The target is a universal stress protein from Halorhabdus.

Target sequence: MQVLVGVGGTERSFGALEGALERARQAGDEVAVAVFDDPSATLTREQVRDRISTILEEYDRDVKLQDIDGDPGSQLVQVAENGEFDQLVLGDGNRTPMGKIQLDSIAQFVLFNSHVTVKLVR

Starting nanobody, numbered sequentially along the chain: QVQLQESGGGLVQAGGSLRLSCKASGITVSTALMTWYRQAPGKERELVALITGRHQIITVDSVKGRFTISRDNVQNTVYLEMNNLKPEDTAVYYCNAIGKIGGPQYWGQGTQVTVSS

In silico complex, binder last:
Amino acid sequence: MQVLVGVGGTERSFGALEGALERARQAGDEVAVAVFDDPSATLTREQVRDRISTILEEYDRDVKLQDIDGDPGSQLVQVAENGEFDQLVLGDGNRTPMGKIQLDSIAQFVLFNSHVTVKLVR
Amino acid sequence: QVQLQESGGGLVQAGGSLRLSCKASGITVSTALMTWYRQAPGKERELVALITGRHQIITVDSVKGRFTISRDNVQNTVYLEMNNLKPEDTAVYYCNAIGKIGGPQYWGQGTQVTVSS
């Protein structure tokens, strides 16, 4: 299975990457990573890439890494569809200020627009 | 005015089944993002399952294989079929609708599901 993981710097997005790598080890999935700027996260793009590199070393994996520029939702969908991925994996955001676990705007855009199967990781 | 009415909750023994319904008016379920959430006492509201008008059905891992979301576009109704219910599924279940990206969210009043051991 060809899996694209979107990583924007939230803890859930890093957890989504770890989960996808673990499944790839067990099931033989091919994983690629799309790095984007998530306005709900405080890490810089460089910090996100550094954290990804650490995770990849821990899993002893070599994956394709692609930077996303522009609007994250539309670019994630475009990369997933143009690359003919089977699945697009996203972390389901950080908690809202009200403590509710709601879909963030990037997840909403992806869910409304993607023809590629979406998996949200809590 | 958008209205969402949940029904089908109740008391059921562990291992049992329930089907929740969310009848919508003022919003079209076939094109909306329709989501079931649940909230157990003292817990945060959590997403359970969602269905969109395009190509997405998502069910969270804790209920995967046991819960199925579906819709009836003629009745403008979304369902949550819950099988093999466990005490930890005890919660108020809420229907949620988003008609367009960035638009308002609409909530139903909730239906209580209680699973006894």

All structures and binding outcomes here are computed predictions, and none comes from an experiment.

Trial 1 changes the binder's T to S at position 35 in CDR1 and L to A at position 50 in CDR2. In the starting design, our first reference, T35 grazes target L103 and L50 rests against target L111. Once these substitutions are introduced, the nanobody is predicted to become a far weaker binder. The variant has no reliable placement on the target, so its contacts cannot be read. Both side chains shrink, which may leave a hollow beside the target's leucines. The reference stays.

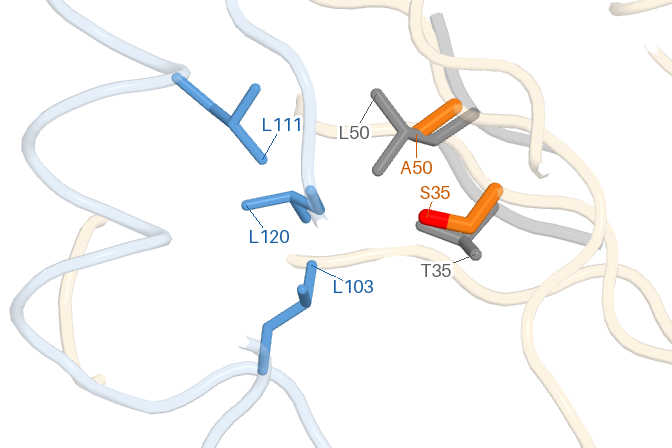
T to S at position 35 and L to A at position 50 are shown near target L103, L111 and L120, with old side chains gray, new ones orange and target residues blue. Dashes in these pictures mark polar contacts in a single prediction; the text goes by what most predictions agree on, which may be fewer bonds.

Trial 2 changes I to P at position 101 in CDR3, where the isoleucine lies against target F109 and F112. As long as this substitution is included, the binder is expected to outbind the reference. Proline keeps contact with both phenylalanines, and binder T52 gains a hydrogen bond to the backbone of target L111. The proline ring offers a nonpolar surface while restricting its own backbone, so it may steady the loop against the aromatic rings. This variant becomes the reference.

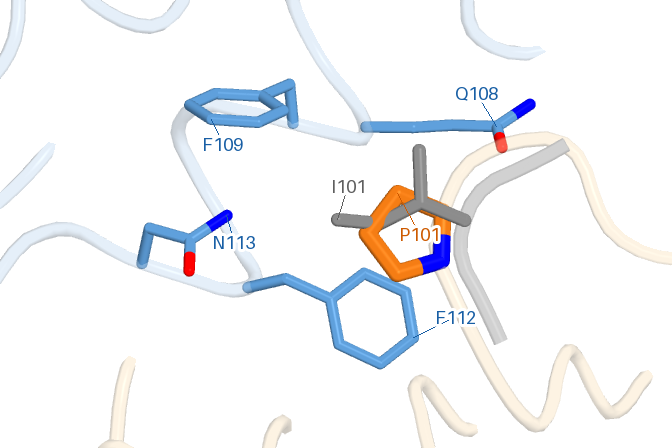
I to P at position 101 is shown with target Q108, F109, F112 and N113.

Trial 3 changes L to N at position 33 in CDR1 and R to Q at position 54 in CDR2. L33 nestles among target L103, L111 and F112, while R54 leans on target H115 and hydrogen-bonds to it. Predicted binding under this pair is severely impaired, and no dependable arrangement of the complex emerges. Burying a polar amide among hydrophobic side chains is usually costly, which makes N33 a suspect, although the loss of the arginine could also contribute. Neither substitution is kept.

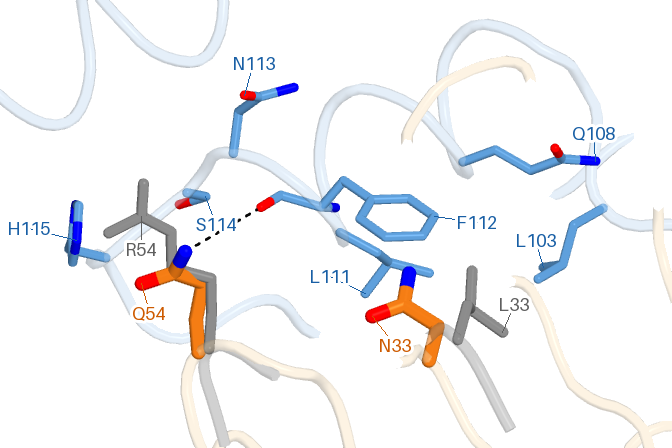
L to N at position 33 and R to Q at position 54 are shown with target L103, L111, F112 and H115.

Trial 4 changes G to P at position 53 and R to N at position 54, both in CDR2. The glycine has no consistent contact with the target, and the arginine engages target H115. Owing to these substitutions, the modelled complex strengthens. P53 now meets target F112, and N54 hydrogen-bonds to the backbone of target F112 and S114. Some contacts disappear: binder L33 leaves target L103, and target L111 loses its hydrogen bond with binder T52 and its contact with binder Q56. Extra cover for F112 and a short polar side chain near the target backbone plausibly outweigh these losses, but credit belongs to the pair. Both enter the reference.

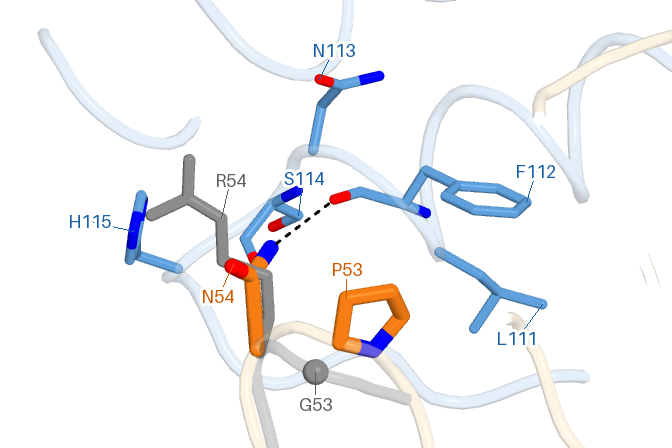
G to P at position 53 and R to N at position 54 are shown with target F112, S114 and H115.

Trial 5 changes T to R at position 31 in CDR1 and P to V at position 53. T31 only brushes target F112, whereas P53 sits against it. The short version for this pair: likely much worse binding. R31 still only brushes F112 and V53 still sits against it, so the contacts do not explain the drop. Proline may shape the loop in a way valine cannot, or the bulky arginine may be unwelcome. The reference is unchanged.

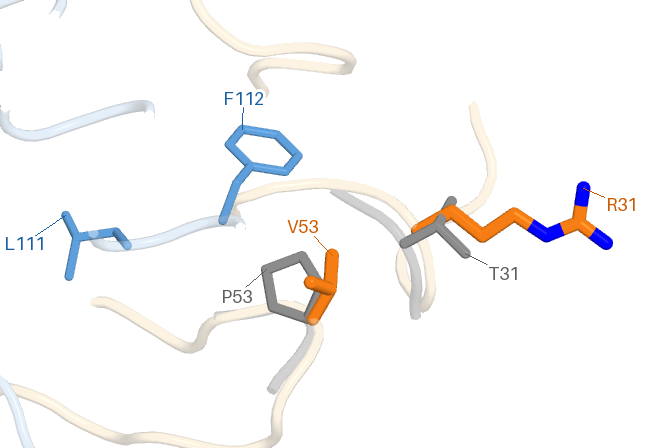
T to R at position 31 and P to V at position 53 are shown with target L111 and F112.

Trial 6 changes P to T at position 53 and I to H at position 58, also in CDR2. P53 contacts target F112, and I58 lies over V118 and L120 on a target strand. According to the prediction, these substitutions make the binder worse at holding the target. It docks differently, with T53 touching target Q108 and F112 and hydrogen-bonding to Q108, and H58 hydrogen-bonding to target D71. The new polar contacts apparently do not make up for the original fit, including the hydrophobic contact with the strand. We keep the reference.

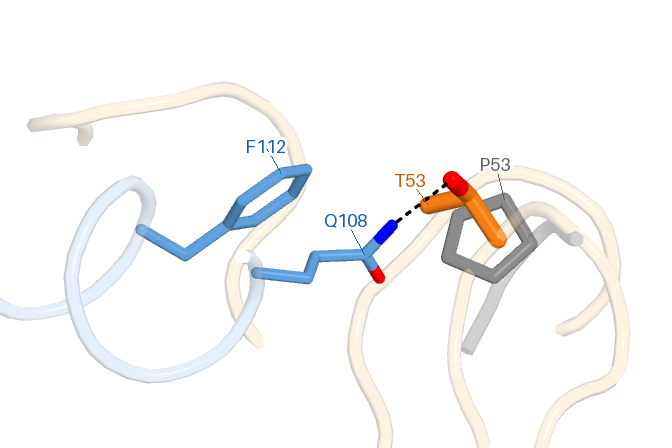
P to T at position 53 is shown with target Q108 and F112, with the earlier binder superimposed on the variant's pose.

Trial 7 changes G to V at position 99 and K to H at position 100 in CDR3. Both old residues skim target F112, and K100 also skims target Q108. Once these substitutions are introduced, the nanobody is predicted to be neither a tighter nor a weaker binder. The new residues make the same marginal contacts. These positions seem to lie at the rim of the interface, where there is room for some variation. The pair is not carried forward.

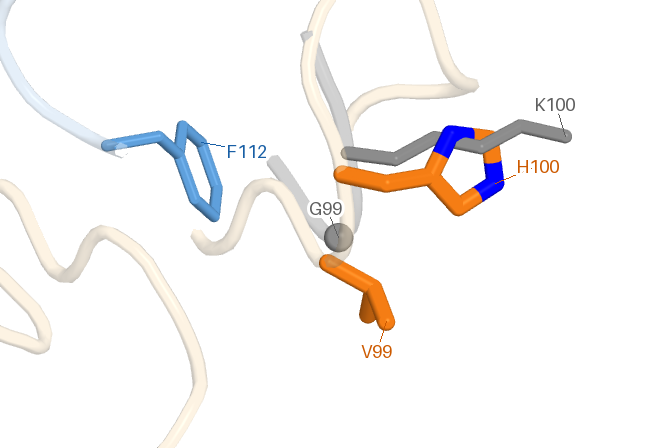
G to V at position 99 and K to H at position 100 are shown beside target F112.

Trial 8 changes N to S at position 54 and I to Y at position 58. N54 hydrogen-bonds to the backbone of target F112 and S114, and I58 covers target V118 and L120. As long as this pair is included, the binder is expected to underperform the reference by a wide margin. S54 makes only glancing contact with target L111 and S114, while Y58 retains L120 but loses V118. Serine is probably too short to replace the amide, and a flat ring may fit the strand less well than a branched side chain. Both substitutions are dropped.

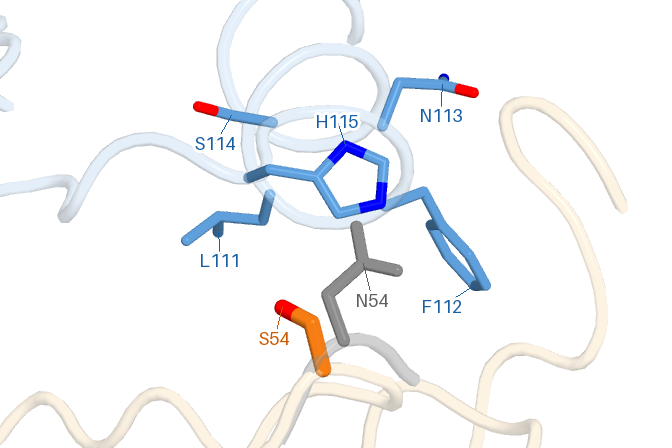
N to S at position 54 is shown with target L111, F112 and S114.

Trial 9 changes L to W at position 33 and G to E at position 103 in CDR3. L33 fits against target L111 and F112, while binder G103 has no steady partner. Predicted binding under these substitutions is greatly impaired, and the variant finds no convincing position on the target. Tryptophan is hydrophobic but may be too large for the space leucine fills. Replacing a flexible glycine with a charged residue could also disturb CDR3. The reference stands.

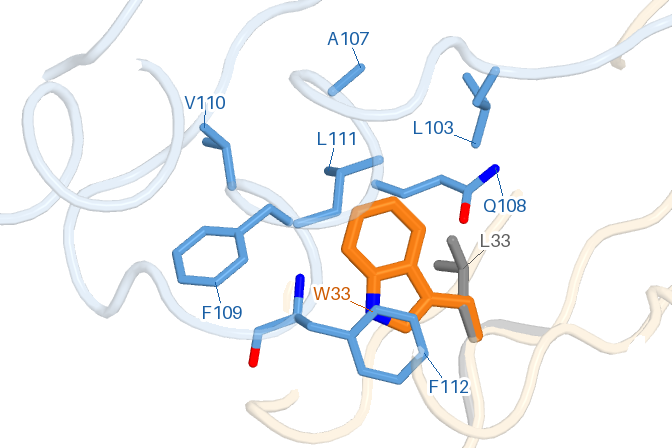
L to W at position 33 is shown near target L103, Q108, L111 and F112, with the variant overlaid on the earlier design's pose.

Trial 10 changes Q to E at position 56 in CDR2 and G to H at position 99. Q56 hydrogen-bonds to the backbone of target S114, V116 and V118 and lies against T117, while G99 grazes target F112. Owing to this pair, the modelled complex weakens. E56 loses those hydrogen bonds and only skims target H115 and T117, H99 remains peripheral, and binder N54 loses its bond to target S114. The framework picks up contacts, with binder Y37 reaching target Q102 and L103 and binder E44 forming a salt bridge with target R12, but these evidently do not compensate. Glutamine can both donate and accept hydrogen bonds, whereas a charged glutamate side chain only accepts, so it probably cannot satisfy the target's backbone carbonyls. The reference is retained.

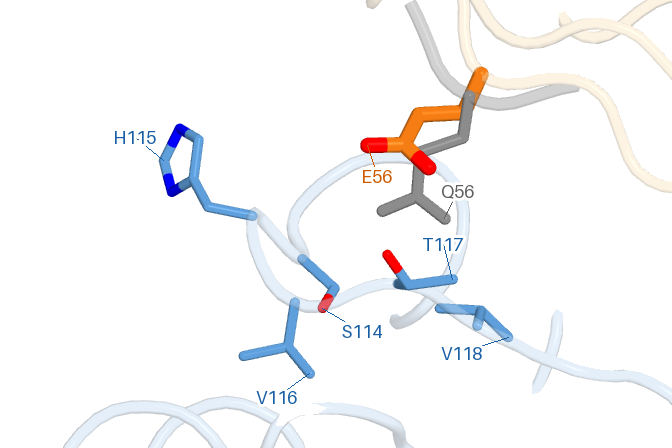
Q to E at position 56 is shown with target residues S114 through V118.

Trial 11 changes T to S at position 52 in CDR2 and K to R at position 100. T52 rests on target L111, and K100 lightly touches target Q108 and F112. The short version for these substitutions: likely better binding. S52 stays against L111 and also hydrogen-bonds to its backbone, while R100 remains at the rim. Elsewhere, binder N54 bonds to the backbone of target N113, binder Q56 regains target L111, and binder P101 reaches target Q108. Removing threonine's methyl group may let CDR2 settle closer, though a contribution from the arginine cannot be excluded. This variant is the new reference.

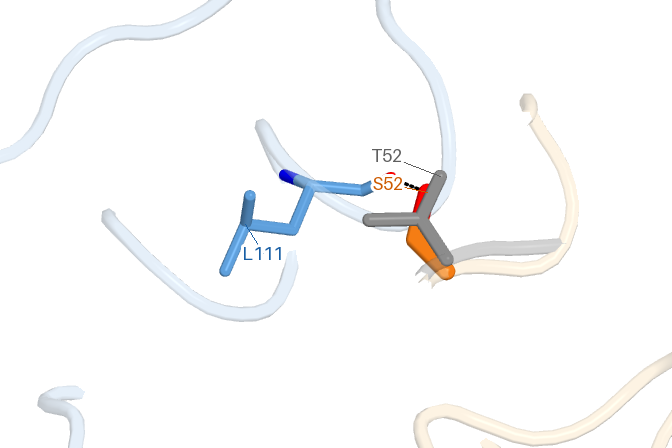
T to S at position 52 is shown beside target L111.

Trial 12 changes L to A at position 33, where the leucine touches target L111 and F112. According to the prediction, this substitution makes the binder far worse at holding the target. A33 reaches only F112. Binder N54 also loses its bond to target N113, and binder I58 loses target V118. Here the effect can be assigned to position 33 alone, and it suggests that leucine's bulk helps seat the neighbouring CDR2 loop. The variants with asparagine and tryptophan are consistent with a need for a medium-sized hydrophobic residue. L33 stays.

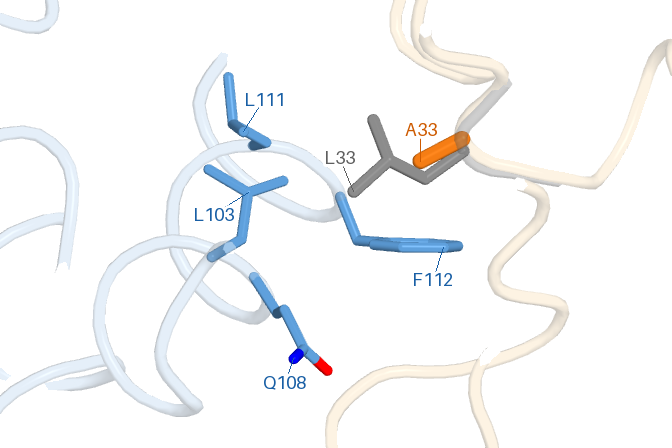
L to A at position 33 is shown with target L103, Q108, L111 and F112.

Trial 13 changes I to L at position 57 in CDR2 and P to I at position 101. I57 has no regular contact with the target, while P101 lies against target Q108, F109 and F112. Once this pair is introduced, the nanobody is predicted to become a weaker binder. L57 makes no regular contact either, and I101 touches the same residues as proline, so the contacts offer no explanation. The result does agree with trial 2, hinting that proline contributes through loop shape or rigidity. The reference does not change.

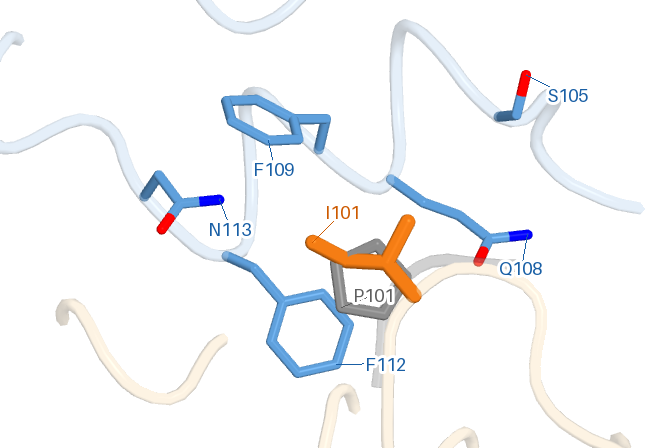
P to I at position 101 is shown with target Q108, F109 and F112.

Trial 14 changes L to H at position 50 and S to P at position 52. L50 contacts target L103 and L111, and S52 both touches L111 and hydrogen-bonds to its backbone. As long as these substitutions are included, the binder is expected to fall far short of the reference. No trustworthy binding geometry is found. Histidine brings polarity to a hydrophobic patch, while proline removes the hydroxyl and constrains the backbone, so either could be responsible. Neither is adopted.

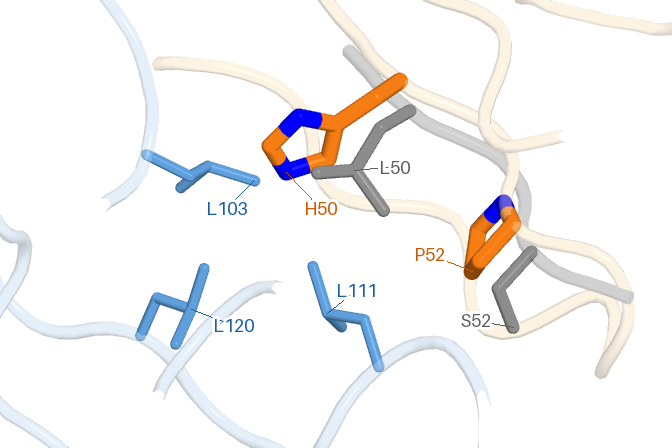
L to H at position 50 and S to P at position 52 are shown with target L103, L111 and L120.

Trial 15 changes P to G at position 53 and N to R at position 54, restoring the starting residues. P53 rests on target F112, and N54 lies against target N113 and bonds to its backbone. Predicted binding under this pair is impaired. G53 has no lasting contact, although R54 touches target N113 and H115 and hydrogen-bonds to H115 and the F112 backbone. Binder S52 no longer lies against target L111, and binder P101 loses target Q108. As in trial 4, proline with asparagine appears to seat the loop better, even though arginine finds partners of its own. P53 and N54 remain.

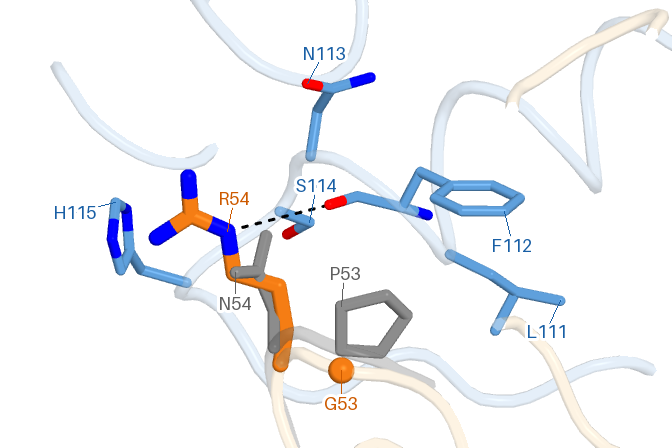
P to G at position 53 and N to R at position 54 are shown with target F112, N113 and H115.

Trial 16 changes I to K at position 98 in CDR3, where the isoleucine lies against target Q108 and F112. Owing to this substitution, the modelled complex weakens. K98 keeps contact with Q108 and hydrogen-bonds to it, but gives up F112. Binder I58 also loses target V118, and binder P101 loses Q108. A hydrogen bond from a flexible, charged side chain seems a poor exchange for nonpolar contact with the aromatic ring. The reference keeps I98.

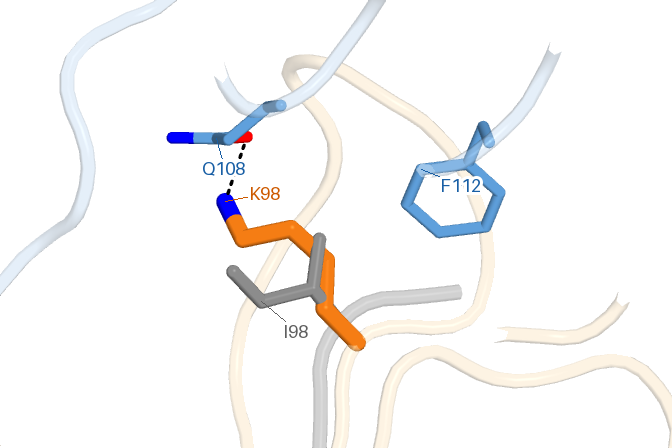
I to K at position 98 is shown with target Q108 and F112.

Trial 17 changes P to E at position 53 and R to Y at position 100. P53 contacts target F112, while R100 only grazes target Q108 and F112. The short version for this pair: likely much worse binding. E53 has no stable contact, and Y100 is as marginal as the arginine. Binder L47 loses target R122, S52 no longer rests on target L111, and N54 loses its bond to target N113. Glutamate is a poor substitute for proline beside a phenylalanine and may unsettle CDR2, though the tyrosine could share the blame. The pair is discarded.

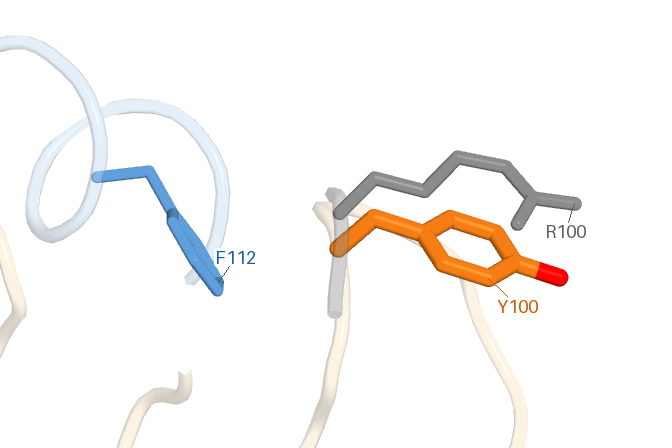
R to Y at position 100 is shown beside target F112.

The best design overall is the reference from trial 11, which is predicted to bind far better than the start and has a confidently modelled interface. It carries T to S at position 52, G to P at position 53, R to N at position 54, K to R at position 100 and I to P at position 101.

Final sequence: QVQLQESGGGLVQAGGSLRLSCKASGITVSTALMTWYRQAPGKERELVALISPNHQIITVDSVKGRFTISRDNVQNTVYLEMNNLKPEDTAVYYCNAIGRPGGPQYWGQGTQVTVSS

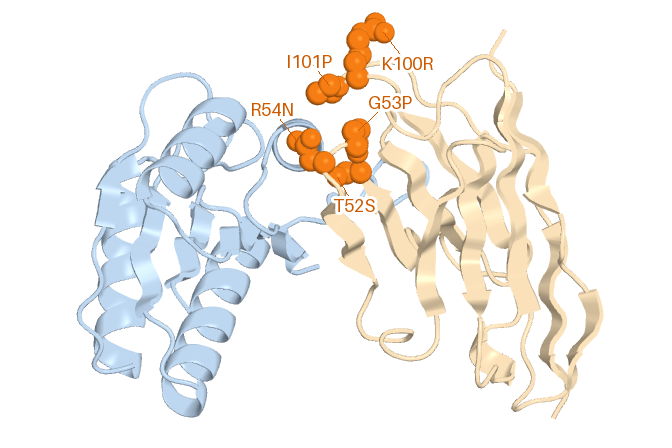
The whole final complex is shown with the target pale blue, the binder pale orange and the side chains that differ from the start as orange spheres.

The predictions favor a close nonpolar fit around the target's helical L111 and F112. On the binder, that means leucine at 33, isoleucine at 98 and proline at 101, with proline at 53 supported by paired substitutions. Binder L47 and L50 extend this surface to target L103, and I58 covers target V118 and L120. Beside these hydrophobic contacts, the predictions favor neutral polar side chains that can reach the target backbone: serine at 52 for L111, asparagine at 54 for N113, and glutamine at 56 for S114, V116 and V118. Binder positions 99 and 100 are peripheral and appear to allow some variation.

The clearest changes to avoid, each tested alone, are shrinking L33 to alanine and placing lysine at 98. Paired substitutions also argue against replacing either proline, putting a negative charge at 56, or introducing polar or bulky residues at 33, 50 and 58. In these models, a new hydrogen bond or salt bridge does not repay the loss of the hydrophobic fit or of the bonds to the target backbone.